Designing a minibinder against glutamyl-tRNA synthetase

The target, from Mycoplasmatota and possibly one domain of the enzyme: MTVNFKSNFVQNGNDFEVAFKAPLLQEDEFEGAKVIEFIDPERKIVNRFEFGEKEILIIAGPSSIQLVLDETVDNEYPVEGKFMPIVTFMKEYNKEENLFEFKYELLSTRGDEIGKFHITISIEE

The starting binder, 66 residues long: KSLSVEDRKNFVMLFYWDEDEEELGMKVFPIKLSDEEREELKRLVEDEEVSIEEIIEYLKEIEKRQ

This is the structural model for those sequences.
Amino acid sequence: MTVNFKSNFVQNGNDFEVAFKAPLLQEDEFEGAKVIEFIDPERKIVNRFEFGEKEILIIAGPSSIQLVLDETVDNEYPVEGKFMPIVTFMKEYNKEENLFEFKYELLSTRGDEIGKFHITISIEE
Amino acid sequence: KSLSVEDRKNFVMLFYWDEDEEELGMKVFPIKLSDEEREELKRLVEDEEVSIEEIIEYLKEIEKRQ
């Protein structure tokens, strides 16, 4: 099975996109959450997504980001072996059996926008 | 310095700790690094004498040339 990954974001009026296909390495279920793993072919790191009902856990290398629909969540972002505070807010989340689509913001602890991301992940045979 | 680099096909993204603002910053540059530029960036990131601002200026100069 193949994972189709797309991430779209905007900074300073410029649109950016990461898009790739990768083999599905793992598909599982953990405490009611759909779990998928694949290798990001550009960064050569494993990405793990745990898709719950209203929350998503994203693990990519040393980073671990929790998103909760319509809630601000305090997170830590690893930068050179230190953990820096950051806030997330997930604005939209659509979950289907083989399609996951969500939009979230990264915010400073003061609430200033760092980035807005639109992620689409689909699984195909 | 507290900086991470994400080098993608068509952009370079930096996450960095802004000491003055005491917050995480993100800057994205719509550039594609050559092999030589990639190696130089790696050297600059590893050099403790090089500031985050100097790395940002290096990437801005690459952007101007493309």

The site spans target strands bearing F9, F16, V18, Y77, M84, I114 and F117, with charged loops at E42, R43, R110 and D112. All structures and binding changes here come from a computational model, not from measurement. Each trial alters the template, the best binder so far.

Trial 1. Problem: Binder R8 forms salt bridges with target D40 and E42, while binder E21 and E23 pair with target R110. What happens to binding with R8->V, E21->N and E23->R? Solution: Predicted binding gets much weaker, and no reliable pose emerges. Lost charge pairing may contribute, but no single replacement can be blamed.

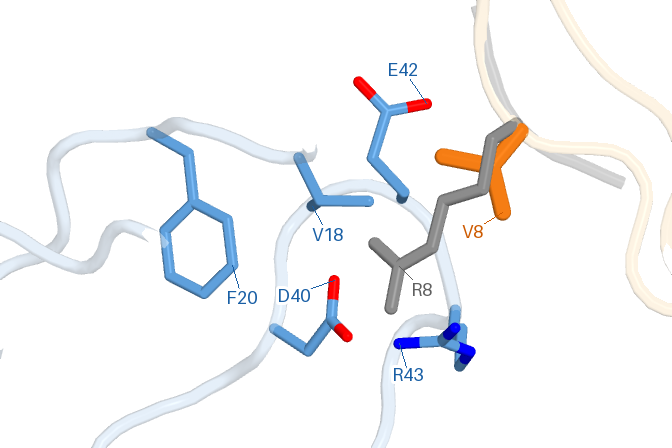
R8->V near target V18, D40, E42 and R43, with the old side chain gray, the new one orange and target residues blue. Dashes in these pictures mark polar contacts in a single prediction; a bond that most other predictions lack is treated as absent in the text.

Trial 2. Problem: Binder M26, in the third strand, rests on target I114 and F117 and makes a backbone hydrogen bond to target Q11. How does M26->T affect recognition? Solution: Predicted recognition suffers. Threonine hydrogen-bonds to Q11 but loses both hydrophobic partners, probably because it is too short and polar.

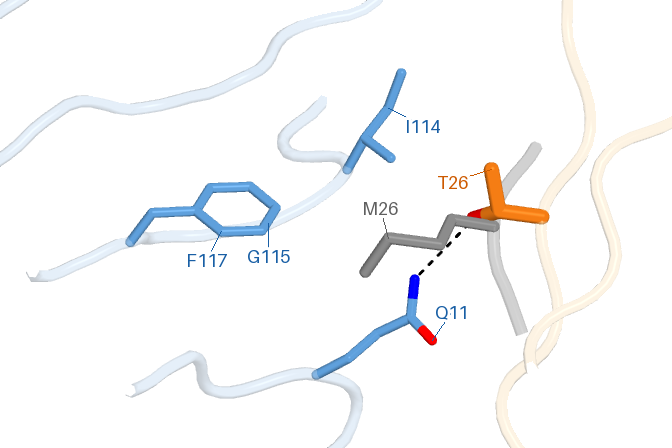
M26->T beside target Q11, I114 and F117.

Trial 3. Problem: Binder E23, on the same strand, hydrogen-bonds to target S108 and pairs with R110, close to the target's acidic D112. Does the E23->D variant lose affinity? Solution: Yes, predicted affinity falls. Aspartate keeps S108 but loses the salt bridge, and its shorter reach apparently offers nothing in exchange.

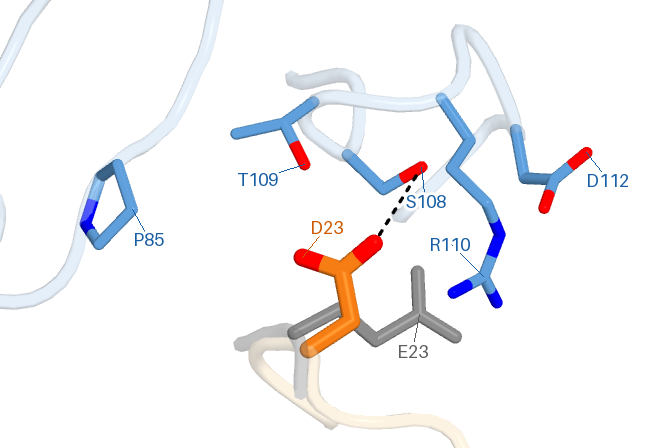
E23->D near target S108, R110 and D112.

Trial 4. Problem: Binder E23 still sits among target S108, R110 and D112. What happens if we go with E23->M? Solution: Predicted binding improves, and M23 joins the template. Methionine gives up the hydrogen bond and salt bridge but lies against target S108, D112 and I114. A long, neutral chain probably wins by reaching hydrophobic surface without bringing a negative charge near D112.

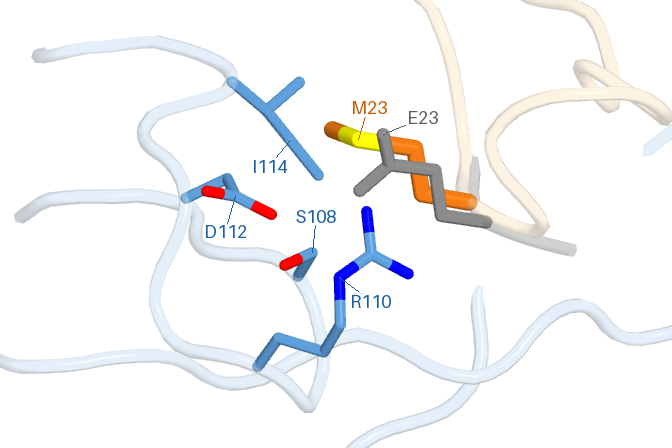
E23->M among target S108, R110, D112 and I114.

Trial 5. Problem: Binder E21, in a loop, now holds target R110 only through a backbone hydrogen bond. What does E21->W do to recognition? Solution: It looks essentially the same in the model, so E21 stays. Tryptophan keeps that bond, which presumably depends little on the side chain.

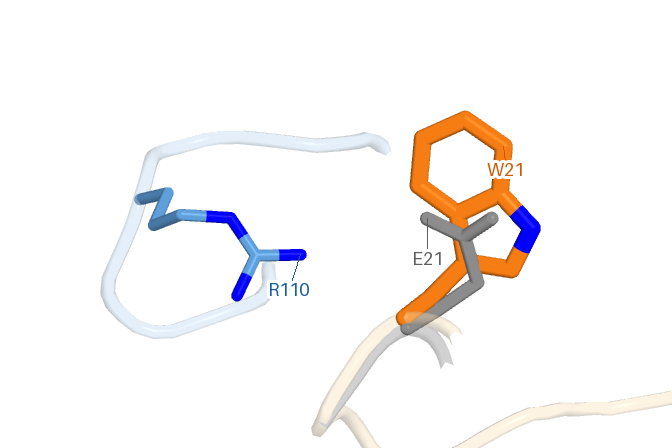
E21->W beside target R110.

Trial 6. Problem: Binder R8 pairs with target D40 and E42, K27 grazes target Q11, and V28 contacts target F9, Q11 and F16. Do R8->E, K27->T and V28->L together cost affinity? Solution: Yes, the predicted loss is large, and the model cannot place the binder with confidence. Charge reversal is a suspect, though this trial does not separate the replacements.

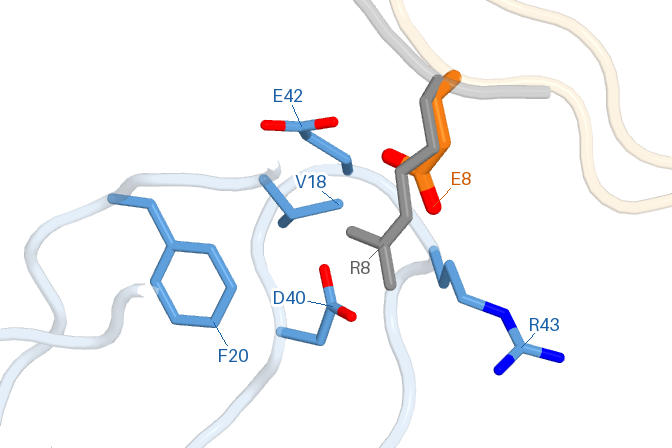
R8->E, with the variant laid onto the template's pose, near target V18, D40, E42 and R43.

Trial 7. Problem: Besides its salt bridges, binder R8 lies against target V18, E42 and R43. What happens with R8->E alone? Solution: Predicted binding gets much weaker. Glutamate keeps V18 and pairs with R43, but the bridges to target D40 and E42 vanish, and those acids probably repel it. This replacement could by itself account for the previous loss.

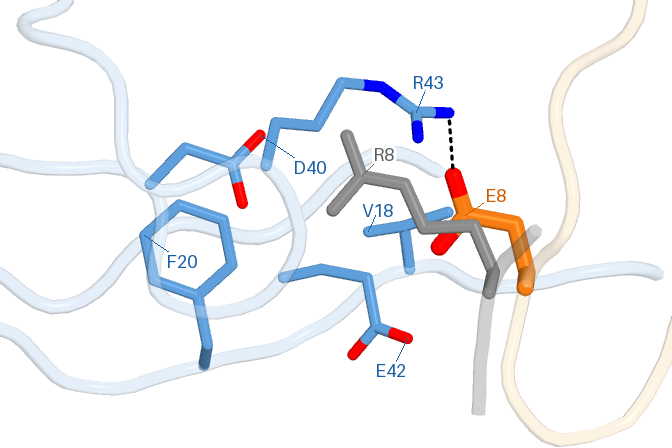
R8->E among target V18, D40, E42 and R43.

Trial 8. Problem: Binder E6, in the first strand, forms a salt bridge with target R43. How does E6->Y affect recognition? Solution: Predicted recognition is about the same, and the template stands. Tyrosine rests on R43 and hydrogen-bonds to target Y77, while binder F15 shifts from Y77 to target L106. Gains and losses seem to cancel.

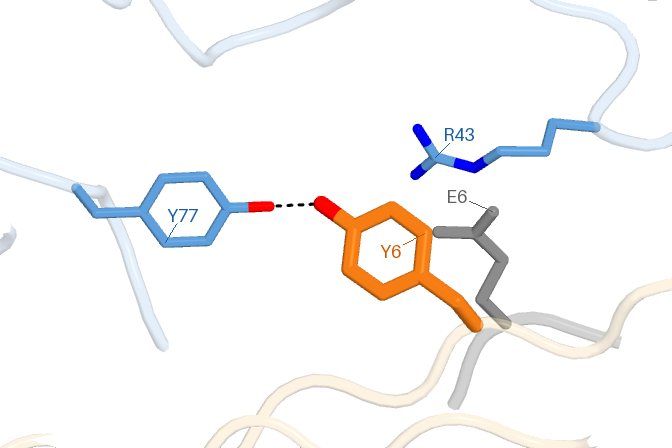
E6->Y beside target R43 and Y77.

Trial 9. Problem: Binder S2, also in the first strand, only brushes target V79, K82 and M84. Does the S2->Y variant lose affinity? Solution: No, it gains predicted affinity, and Y2 is carried forward. The ring lies against K82 and M84, probably covering nonpolar surface that serine is too small to reach.

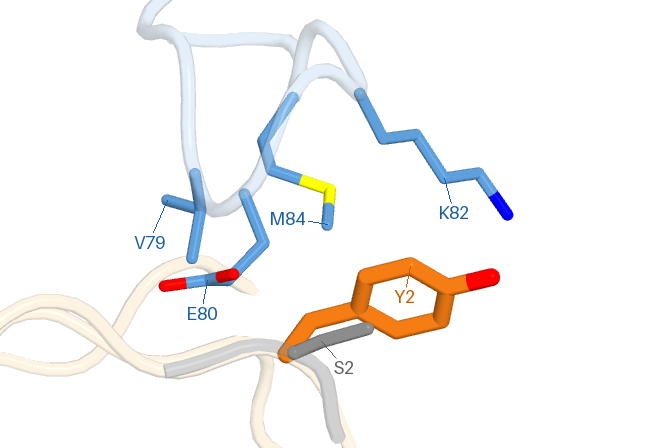
S2->Y near target V79, E80, K82 and M84.

Trial 10. Problem: Binder K9, in a loop, leans on target E42. What happens to binding with K9->P? Solution: Nothing much is predicted to change, and K9 stays. Proline keeps the contact, suggesting that lysine's charge adds little here.

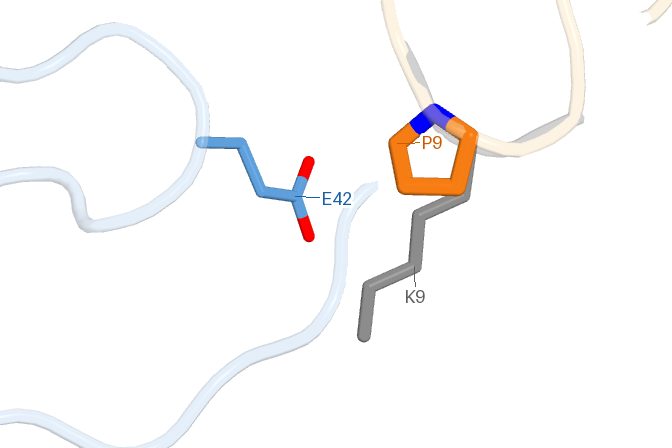
K9->P beside target E42.

Trial 11. Problem: Binder R8 touches target V18 and R43 while bridging to D40 and E42. How does recognition respond to R8->Y? Solution: It suffers in the prediction. Tyrosine keeps V18 and R43 but loses the bridges, and binder K9 slips off target E42. The broad, rigid ring may fit this spot poorly.

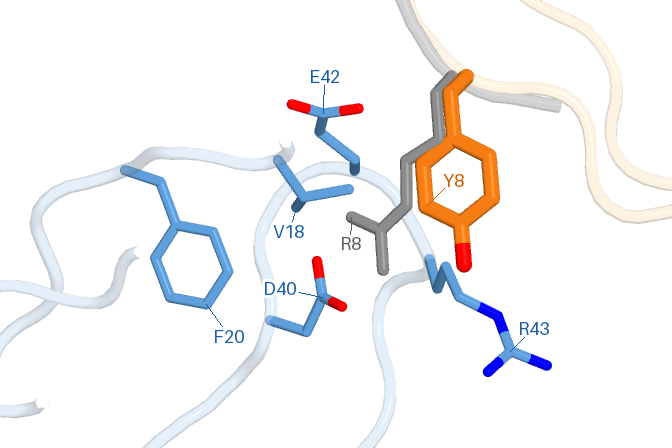
R8->Y among target V18, D40, E42 and R43.

Trial 12. Problem: Binder S4 skims target V79, M13 in the second strand touches target F9, and K27 grazes target Q11. Do S4->E, M13->I and K27->Q cost affinity? Solution: Yes, predicted affinity drops sharply. Yet binder E4 gains target R43 and Y77, I13 keeps F9, and Q27 still grazes Q11. Binder P30 leaves target F16, but the contacts hardly explain so large a loss.

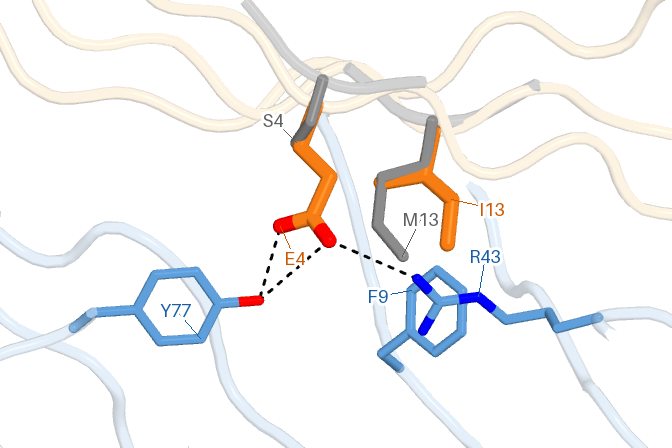
S4->E and M13->I near target F9, R43 and Y77.

Trial 13. Problem: Binder S4 skims target V79, E6 pairs with target R43, and E48 has no lasting target contact. What happens with S4->E, E6->Q and E48->P? Solution: Predicted binding is roughly unchanged, and none is kept. Binder E4 takes over the R43 salt bridge, Q6 still rests on R43, and P48 stays clear. With S4->E tolerated here, suspicion for the previous loss shifts toward M13->I or K27->Q, without proof.

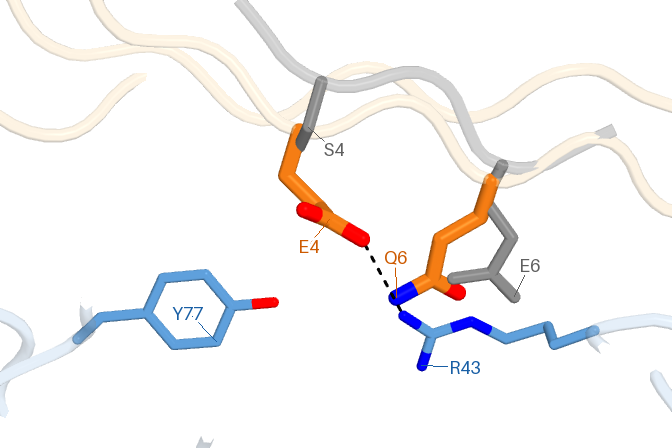
S4->E and E6->Q beside target R43 and Y77.

Trial 14. Problem: Binder E6 pairs with target R43, E22 brushes target R110, and V28 contacts target F9, Q11 and F16. How do E6->Q, E22->G and V28->A affect recognition? Solution: Predicted recognition improves, and all three enter the template. Binder Q6 rests on R43, G22 still brushes R110, and A28 keeps F9, F16 and the backbone bond to Q11. Binder M26 now reaches target F9, and binder K9 makes a backbone hydrogen bond to target E42. The smaller alanine may let the strand settle closer, but credit belongs to the group.

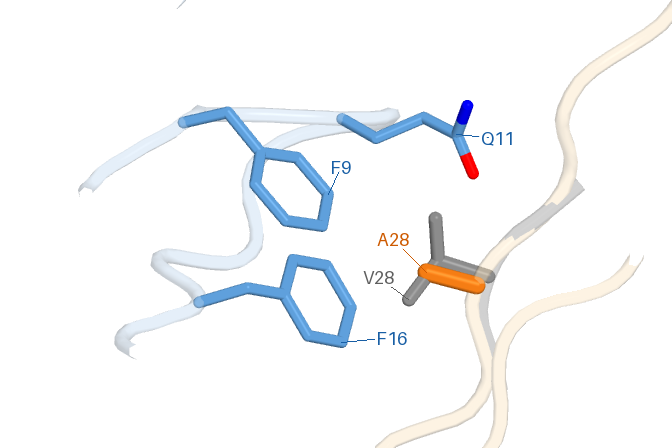
V28->A beside target F9, Q11 and F16.

Trial 15. Problem: Binder M13 and F15 rest on target F9 and Y77 respectively, and binder E21 bonds to target R110. Is affinity lost with M13->R, F15->R and E21->R? Solution: Yes, predicted affinity falls steeply, with no dependable pose. Burying charges on a hydrophobic face is a likely cause, though no replacement is tested alone.

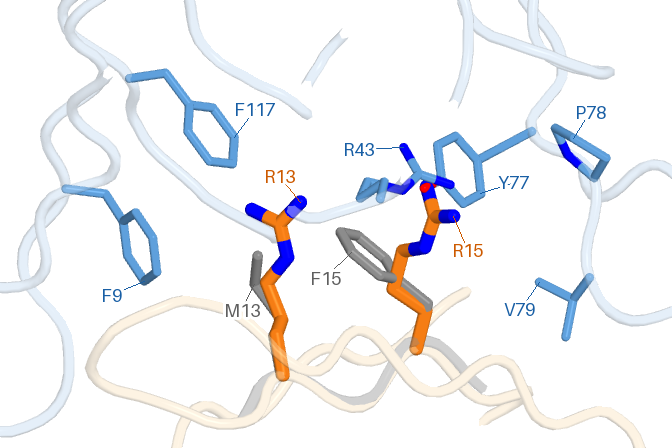
M13->R and F15->R, with the variant laid onto the template's pose, near target F9, R43, Y77 and F117.

Trial 16. Problem: Binder R8 still bridges to target D40 and E42, close to the target's positive R43. What happens with R8->L? Solution: Predicted binding is roughly unchanged, so R8 stays. Leucine touches only target R43, to which binder Q6 gains a hydrogen bond. The salt bridges thus appear dispensable in this template, perhaps offset by that bond and by relief from repulsion with R43.

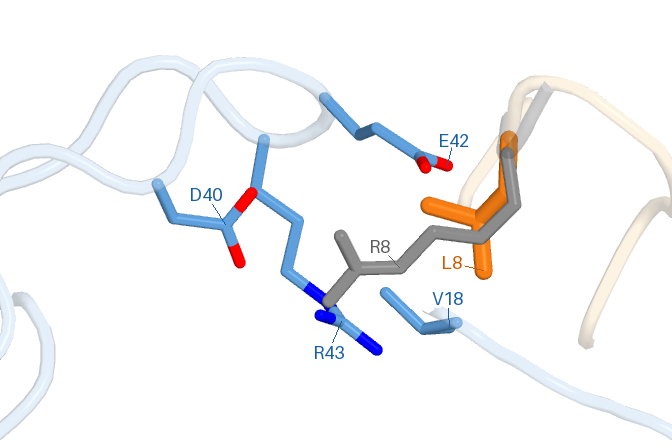
R8->L among target V18, D40, E42 and R43.

Trial 17. Problem: Binder Y2 covers target K82 and M84, R8 pairs with target D40 and E42, and P30 rests on target F16. What do Y2->Q, R8->K and P30->T do to recognition? Solution: Predicted recognition suffers, and the template stands. Binder Q2 keeps only M84, K8 bridges to E42 but not D40, and T30 scarcely reaches F16. These losses may add up, but their shares are unknown.

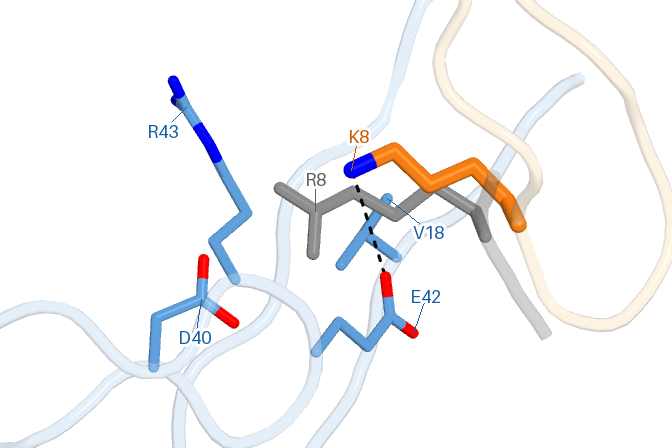
R8->K among target V18, D40, E42 and R43.

The best design comes from trial 14 and carries S2->Y, E6->Q, E22->G, E23->M and V28->A. It is predicted to bind far better than the start, with a confidently modelled interface.

Its sequence: KYLSVQDRKNFVMLFYWDEDEGMLGMKAFPIKLSDEEREELKRLVEDEEVSIEEIIEYLKEIEKRQ

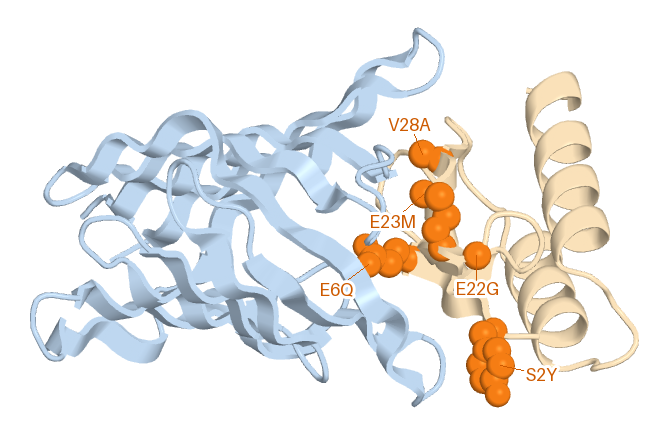
The whole final complex, with the target pale blue, the binder pale orange and side chains that differ from the start as orange spheres.

What does this target want? The predictions favor a broad hydrophobic face. Binder F11, M13, M26, A28 and P30 cover the target patch of F9, F16, V18 and F117, while binder F15, W17 and L24 cover target Y77, M84, P85, I86 and I114, although F11, W17 and L24 are never varied. Backbone hydrogen bonds from binder positions 26 and 28 to target Q11 hold the third strand in place.

The clearest predicted gains come from an aromatic ring at binder position 2, over target K82 and M84, and a long neutral chain at 23, reaching target I114. Position 26 favors methionine over threonine, and alanine suffices at 28. Position 8, facing target D40 and E42, suits arginine and tolerates leucine, while 6, 9 and 21 accept the single replacements tried. The predictions argue against glutamate or tyrosine at 8, aspartate at 23 and, less certainly, arginines at 13 and 15.